# Editing an antibody Fv against a DUF503 domain-containing protein

The target is a DUF503 domain-containing protein: MVVGILRIKLLLRGCHSLKEKRRILRSLKDQIRGKFGVSVAETDSQDSWQTAEIGVAVVGSESPFVYDVLTTISNFTRLFRGAEVCDCRTEVVEPEPD

The starting Fv, with heavy (H:) and light (L:) chains each numbered sequentially: VH: QVQLQESGPGLVKPSETLSLTCTVSGFSYTFYMDHWVRQAPGKGLEWLGVINSSDMLGYNTPFTSRLTISVDTSKNQFSLKLSSVTAADTAVYYCARADFVNTIHWGQGTLVTVSS VL: EIVLTQSPDFQSVTPKEKVTITCRASQSVEKSLHWYQQKPDQSPKLLIKHASFLLSGIPSRFSGSGSGTDFTLTINSLEAEDAATYYCQQDYGGTWTFGQGTKLEIK

Modelled complex:
Amino acid sequence: MVVGILRIKLLLRGCHSLKEKRRILRSLKDQIRGKFGVSVAETDSQDSWQTAEIGVAVVGSESPFVYDVLTTISNFTRLFRGAEVCDCRTEVVEPEPD
Amino acid sequence: QVQLQESGPGLVKPSETLSLTCTVSGFSYTFYMDHWVRQAPGKGLEWLGVINSSDMLGYNTPFTSRLTISVDTSKNQFSLKLSSVTAADTAVYYCARADFVNTIHWGQGTLVTVSS
Amino acid sequence: EIVLTQSPDFQSVTPKEKVTITCRASQSVEKSLHWYQQKPDQSPKLLIKHASFLLSGIPSRFSGSGSGTDFTLTINSLEAEDAATYYCQQDYGGTWTFGQGTKLEIK
């Protein structure tokens, strides 16, 4: 079993309110969830409407598959309008068997 | 079998627009990312840009003023237009499609010569 | 822009010898570094993805290593059919960049 984690830090340069931030992030999260069938959540607690962090998690049987899915999500997110990716961190782990 | 085929004129005059279409067959996924890559004779690979199945675009910076990439999801096609061409745009042009798990399918490439 | 610099640009090698090609990224690409082989008049062929994962059907004499900024492609016992140009490619930044290529010839 392989677990992949993708952490994406976003800059929302054109965002002028917390309500607008929530709308942009909901749109992004819904699209990632719908296209790739992965777990997605906001993972920062900051009140700034110009920054955000989202976390993505995926489970697979093999590391190359997990890297491929996370790479595709990162590439999709970098083309998404309304948010600029300023950092992407990937971690792929193989939990110890029972 | 996924197949990509480039098509378009092999000869383009300077200052005109280079136009190519990539036709995809044997592909049924709804999410994909479509790329154009070129290679001048004797030179390395140069990425031009990408469009995904939701019409989101990314262009290589030097080409942003001359390049238009488009996708037609109903025809399983995507296209390249490069305006104001010079001899420096003479190259083999490749299309490529990445699926949702980042498997890349390449076309065979087509030579486009820019000459008066 | 993430620049990939390969070394060497060219190498003439004897069959059965070990060949090492390096790729250096101008900033970290984590594991998002891939290796292609291109023979004359052919499309690029992916050999290794995510720095070290060999694609199905690629001979086991090919291997890759590295993370971050420094990456290596190794051919452990060169065969005549390995004469080609090799490119590293990154897709970390949402766009693709290719290294300038390394041409391998057989002595």
């Amino acid at each position: 079993m392989v677990v992949g984690i993708l952490r994406i830090k976003l800059l929302l340069r054109g965002c002028h309110s917390l309500k607008e931030k929530r709308r942009i992030l909901r749109s992004l999260k819904d699209q990632i969830r719908g296209k790739f069938g992965v777990s997605v959540a906001e993972t920062d607690s900051q009140d700034s409407w110009q920054t955000a962090e989202i976390g993505v998690a995926v489970v697979g049987s093999e590391s190359p598959f997990v890297y491929d899915v996370l790479t595709t999500i990162s590439n999709f997110t970098r083309l998404f309008r309304g948010a600029e990716v300023c950092d992407c961190r990937t971690e792929v782990v193989e939990p110890e068997p029972d | 079998q996924v197949q990509l085929q480039e098509s378009g004129p092999g000869l383009v005059k300077p200052s005109e627009t280079l136009s190519l279409t990539c036709t995809v067959s044997g592909f049924s996924y709804t999410f994909y990312m479509d790329h154009w890559v070129r290679q001048a004779p004797g030179k390395g690979l140069e990425w031009l840009g990408v469009i995904n199945s939701s019409d989101m675009l990314g262009y290589n910076t030097p080409f942003t003023s001359r390049l238009t990439i488009s996708v037609d999801t109903s025809k399983n096609q995507f296209s390249l237009k490069l305006s104001s061409v010079t001899a420096a745009d003479t190259a083999v042009y490749y299309c490529a499609r990445a699926d949702f798990v980042n498997t890349i399918h390449w076309g065979q490439g087509t030579l486009v010569t820019v000459s008066s | 822009e993430i620049v990939l610099t390969q070394s060497p640009d060219f190498q003439s090698v004897t069959p059965k010898e070990k060949v090492t090609i390096t790729c250096r990224a101008s900033q970290s690409v984590e594991k998002s570094l891939h290796w292609y082989q291109q023979k004359p008049d052919q499309s690029p062929k992916l050999l290794i993805k995510h720095a070290s994962f060999l694609l199905s059907g690629i001979p086991s004499r090919f291997s890759g290593s590295g993370s971050g900024t420094d990456f290596t492609l190794t051919i452990n016992s060169l065969e005549a059919e390995d004469a080609a140009t090799y490119y590293c490619q990154q897709d970390y930044g949402g766009t693709w960049t290719f290294g300038q290529g390394t041409k391998l010839e057989i002595k």

Every structure and binding outcome here is a computational prediction, not a measurement.

## Step 1: H:V101K

With H:V101K, predicted binding comes out about equal to the starting design, which remains the reference (the best design so far). In CDR-H3, H:Val101 rests against target Phe65. Lysine keeps that contact, probably through the hydrocarbon part of its side chain, and gains no charged partner.

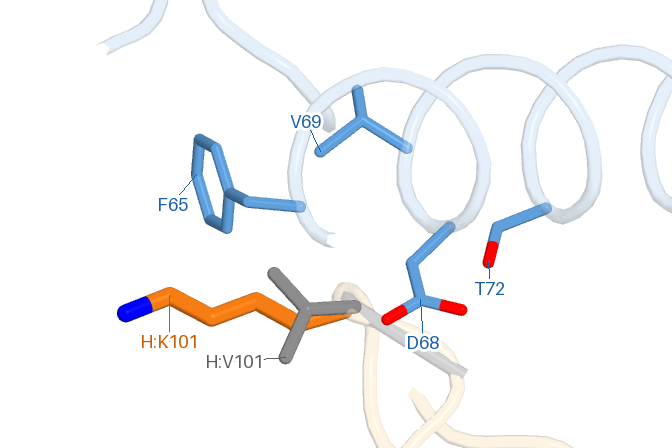
H:V101K near target Phe65 and Asp68, with the old side chain gray, the new one orange and target residues blue. Dashes in these pictures mark polar contacts in a single prediction; some don't hold up in repeat predictions, and the text doesn't count them.

## Step 2: H:F31V + H:M56N + H:N102G

Against the reference, the H:F31V + H:M56N + H:N102G variant loses heavily on predicted affinity and is dropped. In CDR-H1, H:Phe31 spans the target's helical residues Lys35, Phe36, Thr72 and Phe76, whereas valine reaches only Lys35 and Phe36. In CDR-H2, H:Met56 lies against target Phe76, Leu79 and Phe80, and asparagine keeps just Leu79. Glycine also gives up most of the packing between H:Asn102 and target Asp68.

Light-chain contacts shift too, losing hydrogen bonds to target Cys88 and Thr90 while picking up Thr71 and Asn75. Reduced hydrophobic burial plausibly contributes, but this step cannot separate the edits.

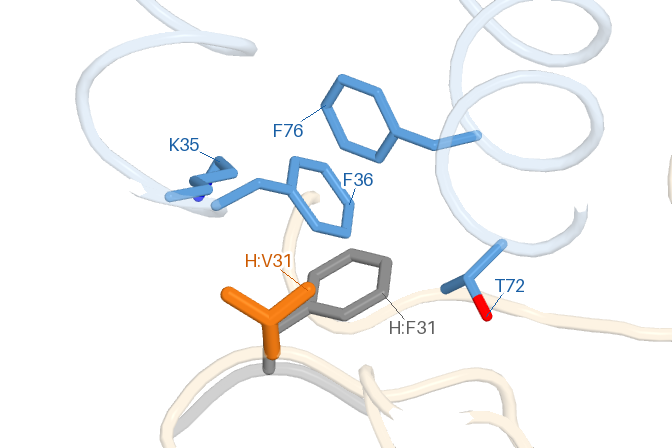
H:F31V with target Lys35, Phe36, Thr72 and Phe76.

## Step 3: H:F31Y + H:L57K + L:K49D

For binding to the target, H:F31Y + H:L57K + L:K49D is predicted to be severely detrimental, so the reference stands. The variant cannot be placed reliably on the target, leaving only the old contacts to reason from.

Framework residue L:Lys49 forms a salt bridge with target Asp68, which aspartate would probably repel. Tyrosine adds a hydroxyl to the largely hydrophobic site of H:Phe31, and lysine puts a charge where H:Leu57 grazes target Leu79. Any of these could hurt.

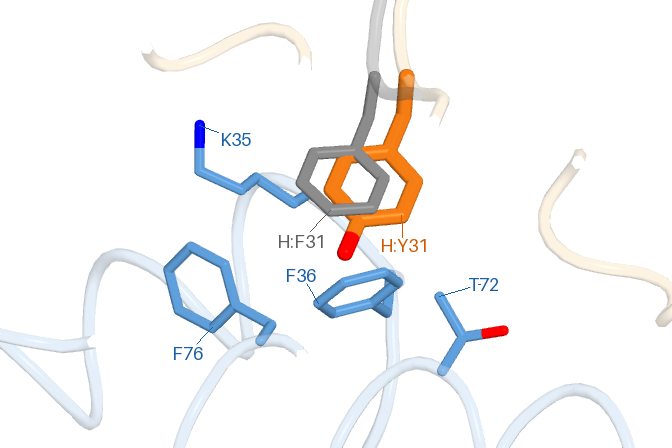
H:F31Y, overlaid on the reference pose, with target Lys35, Phe36, Thr72 and Phe76.

## Step 4: H:M56Q + H:N102S + L:Y92F

Our model estimates that H:M56Q + H:N102S + L:Y92F leaves binding essentially unchanged, and the edits are not kept. H:Gln56 still reaches target Phe76 and Leu79, though not Phe80, while H:Ser102 has no stable contact. Without the tyrosine hydroxyl, L:Phe92 loses the hydrogen bond to the target's Cys88 backbone, but its own backbone still bonds to target Arg78.

Among other shifts, H:Phe100 trades its hydrogen bond to target Thr72 for packing against Val69 and Thr72. The losses may be cheap, or this repacking may offset them.

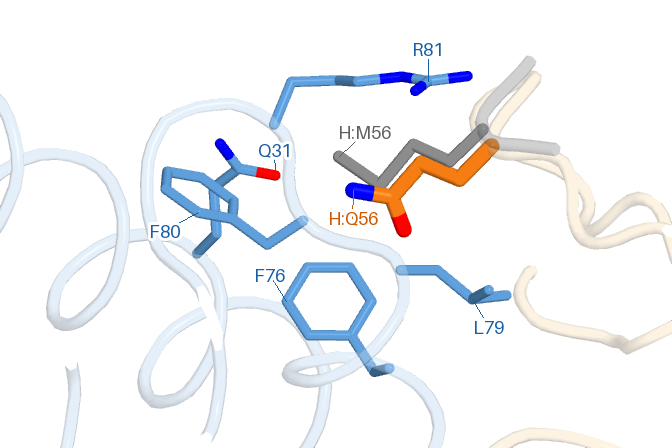
H:M56Q with target Phe76, Leu79, Phe80 and Arg81.

## Step 5: H:F31V + H:M56N

Relative to the reference, H:F31V + H:M56N is predicted to reduce binding, and it is set aside. H:Val31 again misses target Thr72 and Phe76, and H:Asn56 misses target Phe76 and Phe80, suggesting poorer coverage of this hydrophobic patch.

The drop is milder than in step 2, so H:N102G appears to add harm in this background. Since serine is tolerated there in step 4, glycine's flexibility may matter more than the lost contact.

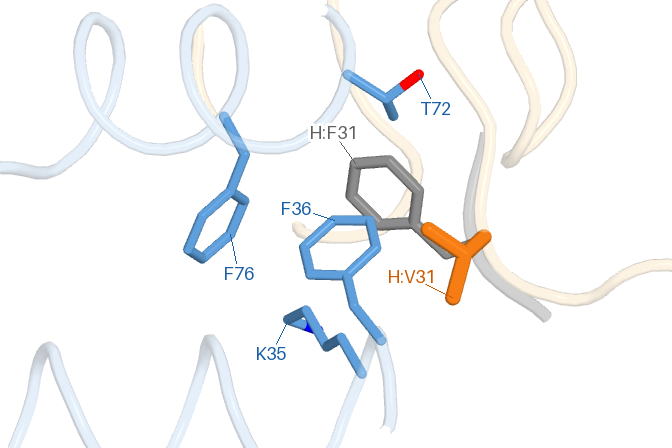
H:F31V beside target Lys35, Phe36, Thr72 and Phe76.

## Step 6: L:H50F + L:Y92F

With L:H50F + L:Y92F, computed binding comes out weaker than for the reference, which stays. In CDR-L2, L:His50 sits against target Tyr67 and Asp68 and hydrogen-bonds to the latter. Phenylalanine extends the packing to target Thr71 but cannot make that bond.

L:Phe92 now only brushes the target, losing the bonds to both Cys88 and Arg78. Because L:Y92F is tolerated in step 4, suspicion falls on L:H50F or on the pairing.

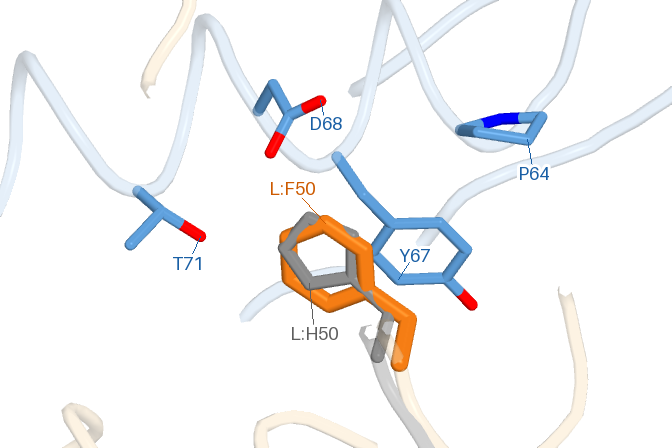
L:H50F with target Tyr67, Asp68 and Thr71.

## Step 7: L:G93D

Against the reference, the L:G93D variant wins on predicted affinity and becomes the new reference. This CDR-L3 position only skims target Arg78 before and after, so direct contacts do not explain the gain. Longer-range attraction between aspartate and arginine is one possibility, and a less flexible loop is another.

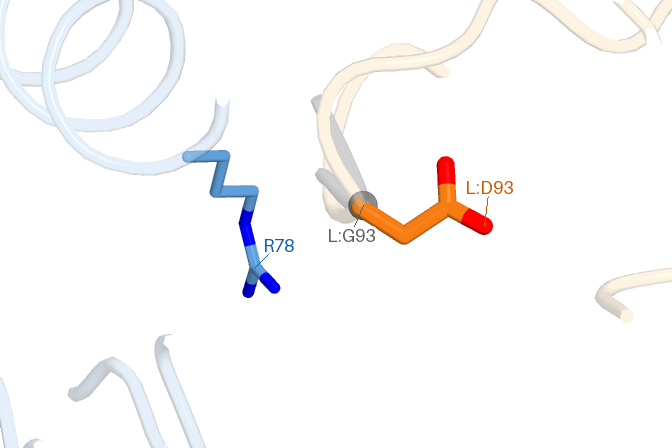
L:G93D with target Arg78.

## Step 8: H:V101L + L:F53Y

For binding to the target, H:V101L + L:F53Y is predicted to be neutral, and neither edit is carried forward. H:Leu101 meets target Phe65 as valine does, and L:Tyr53 covers target Ser63, Pro64 and Tyr67 as phenylalanine does. Neither the extra carbon nor the hydroxyl finds a new partner.

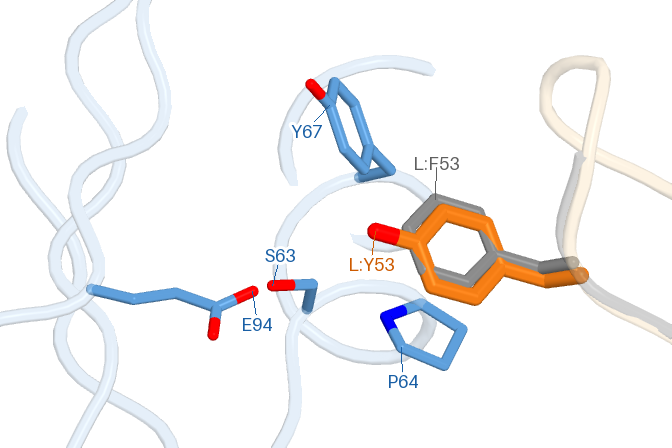
L:F53Y with target Ser63, Pro64, Tyr67 and Glu94.

## Step 9: H:M33F + H:M56N + H:T103K

Our model estimates that H:M33F + H:M56N + H:T103K boosts binding, so all three join L:G93D in the reference. H:Met33 contacts target Asn75 and Leu79, and the phenylalanine ring adds Thr72 and Phe76 along the same helix. H:Asn56 again sheds hydrophobic contacts, but this time hydrogen-bonds to target Arg81. Neither H:Thr103 nor H:Lys103 engages the target consistently.

Nearby, H:Asn52 settles against target Leu79, H:Phe31 loses target Thr72, and H:Ser54 loses its hydrogen bond to target Lys35. The ring may cover surface that H:Met56 vacates, but no single edit can be credited.

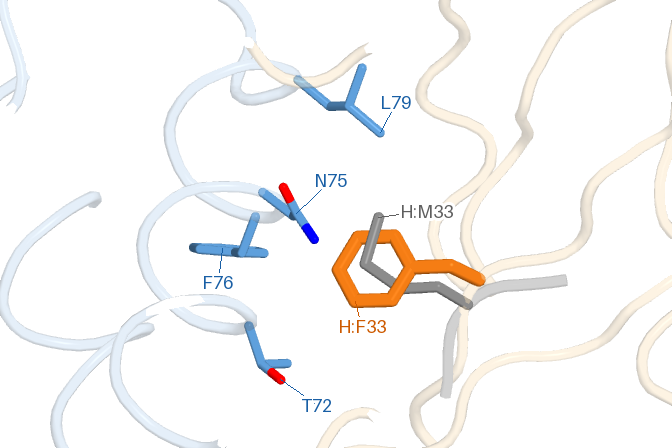
H:M33F with target Thr72, Asn75, Phe76 and Leu79.

## Step 10: H:L57T + L:E30G

Relative to the reference, H:L57T + L:E30G does essentially nothing to predicted binding and is not adopted. H:Thr57, like the leucine before it, stays at the fringe near target Leu79. In CDR-L1, L:Glu30 lies against the target's strand at Arg89 and Thr90 and bonds to the Thr90 backbone. Glycine loses all of this, which suggests that these contacts contribute little overall.

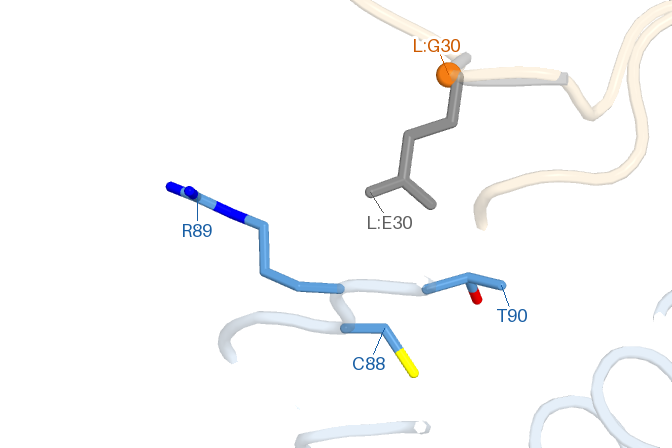
L:E30G with target Cys88, Arg89 and Thr90.

## Step 11: L:F53Y

With L:F53Y alone, modelled binding comes out about equal to the reference, so phenylalanine stays. Both rings rest on target Ser63, Pro64 and Tyr67. This agrees with step 8 and makes it unlikely that the tie there hides opposing effects.

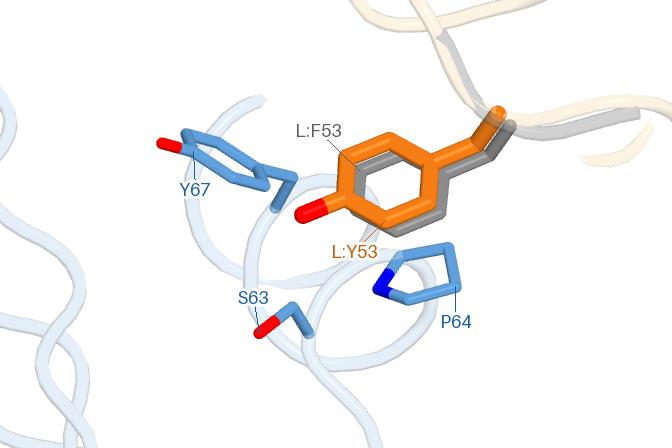
L:F53Y with target Ser63, Pro64 and Tyr67.

## Step 12: H:F100Q + L:D93R

Against the reference, the H:F100Q + L:D93R variant loses on predicted affinity and is discarded. The backbone of H:Phe100 hydrogen-bonds to target Thr72. With glutamine that bond disappears, leaving glancing contact with target Lys35, Phe36 and Thr72.

L:Arg93 presses against target Arg78 more than aspartate does, but brings positive charges together. Repulsion would fit step 7, although the lost hydrogen bond could also be responsible.

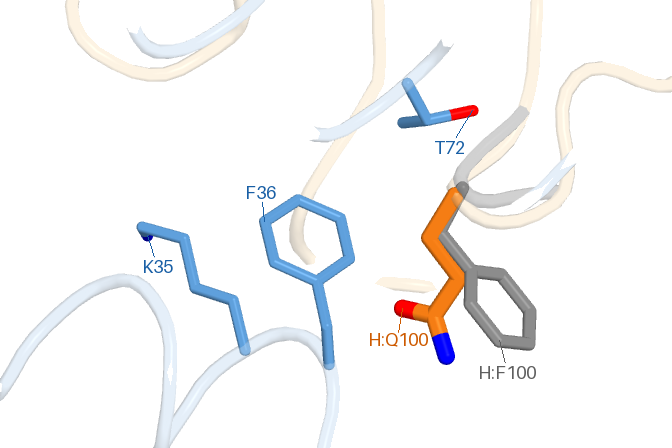
H:F100Q with target Lys35, Phe36 and Thr72.

## Step 13: H:S54D + H:F100R

For binding to the target, H:S54D + H:F100R is predicted to be beneficial, and both edits enter the reference. H:Ser54 hardly reaches target Lys35 in this background, whereas aspartate forms a salt bridge with it. H:Arg100 preserves the backbone bond to target Thr72, so that bond needs no aromatic side chain. The salt bridge is the most visible explanation, though neither edit is tested alone.

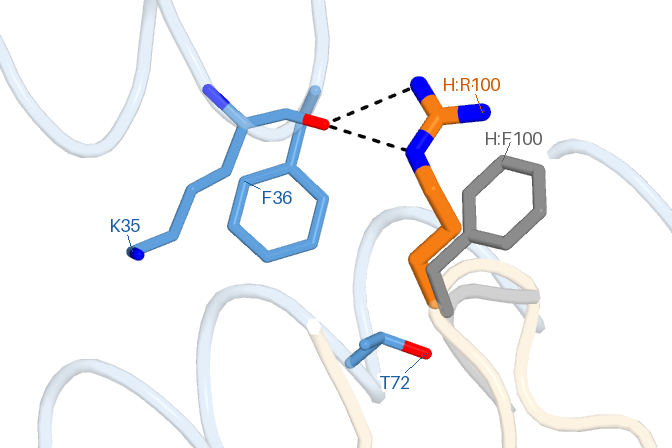
H:F100R with target Lys35, Phe36 and Thr72.

## Step 14: H:G58V + L:E30Q

Our model estimates that H:G58V + L:E30Q makes no real difference to binding, so the reference holds. H:Val58 makes firmer contact with target Leu79 than glycine does. L:Gln30 keeps the hydrogen bond to the target's Thr90 backbone and also bonds to the Cys88 backbone, while losing the Thr90 packing. As in step 10, the side chain facing this strand seems to matter little.

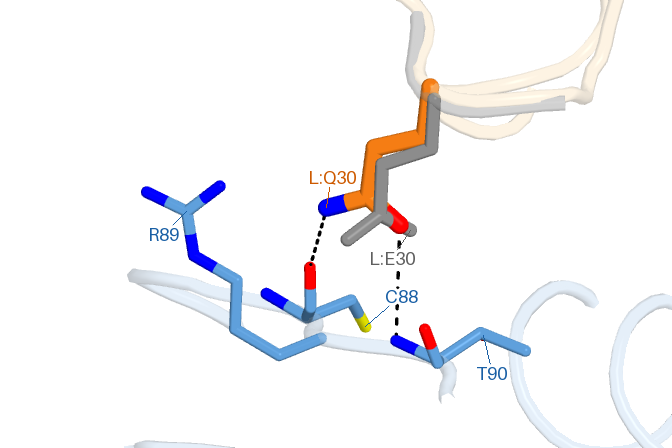
L:E30Q with target Cys88, Arg89 and Thr90.

## Step 15: H:F33H

Relative to the reference, H:F33H has essentially no effect on predicted binding and is not kept. Histidine retains target Asn75 and Phe76 but lets go of Thr72 and Leu79, while H:Asn102 gains contact with target Thr71. A smaller, more polar ring apparently suffices.

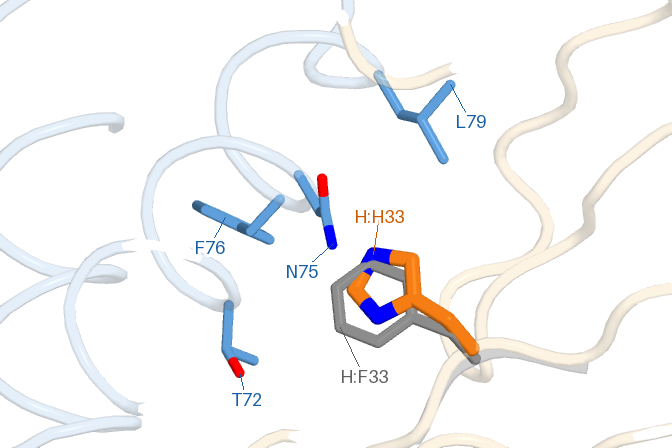
H:F33H with target Thr72, Asn75, Phe76 and Leu79.

## The resulting design

The best design comes from step 13 and carries H:M33F + H:S54D + H:M56N + H:F100R + H:T103K + L:G93D. It is predicted to bind far better than the start, with a confidently modelled interface.

Its sequence is: VH: QVQLQESGPGLVKPSETLSLTCTVSGFSYTFYFDHWVRQAPGKGLEWLGVINSDDNLGYNTPFTSRLTISVDTSKNQFSLKLSSVTAADTAVYYCARADRVNKIHWGQGTLVTVSS VL: EIVLTQSPDFQSVTPKEKVTITCRASQSVEKSLHWYQQKPDQSPKLLIKHASFLLSGIPSRFSGSGSGTDFTLTINSLEAEDAATYYCQQDYDGTWTFGQGTKLEIK

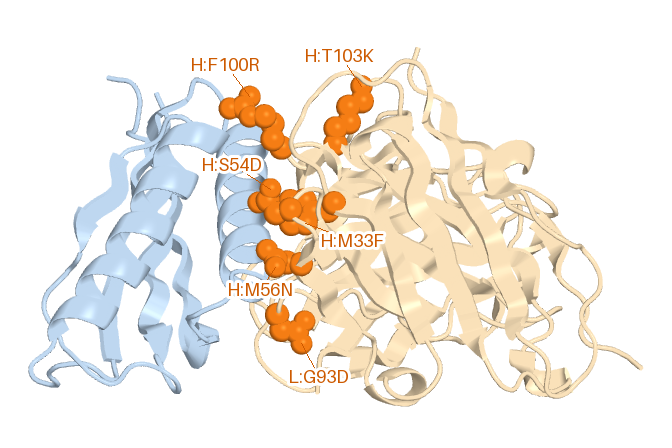
The final complex, with the target pale blue, the binder pale orange and side chains that differ from the start as orange spheres.

## What this target wants from a binder

The predictions favor rings over the target's helical patch around Phe36, Phe76 and Leu79: phenylalanine at H:31, and phenylalanine or histidine at H:33. Around that patch they favor complementary polar groups, with H:Asp54 at target Lys35, H:Asn56 at target Arg81, L:Asp93 near target Arg78, and L:Lys49 and L:His50 at target Asp68. Only the benefit of L:Asp93 is shown in isolation, and H:Asn56 features in a gain only alongside H:Phe33 and H:Lys103.

The favored designs also keep the backbone hydrogen bonds from H:100 to target Thr72 and from L:92 to target Arg78. H:101 and L:30 tolerate varied side chains, and L:53 accepts phenylalanine or tyrosine.

On the evidence of combined edits, the predictions argue against shrinking H:31 and H:56 together, placing glycine at H:102, removing the polar partners of target Asp68, or facing target Asp68 or Arg78 with a like charge.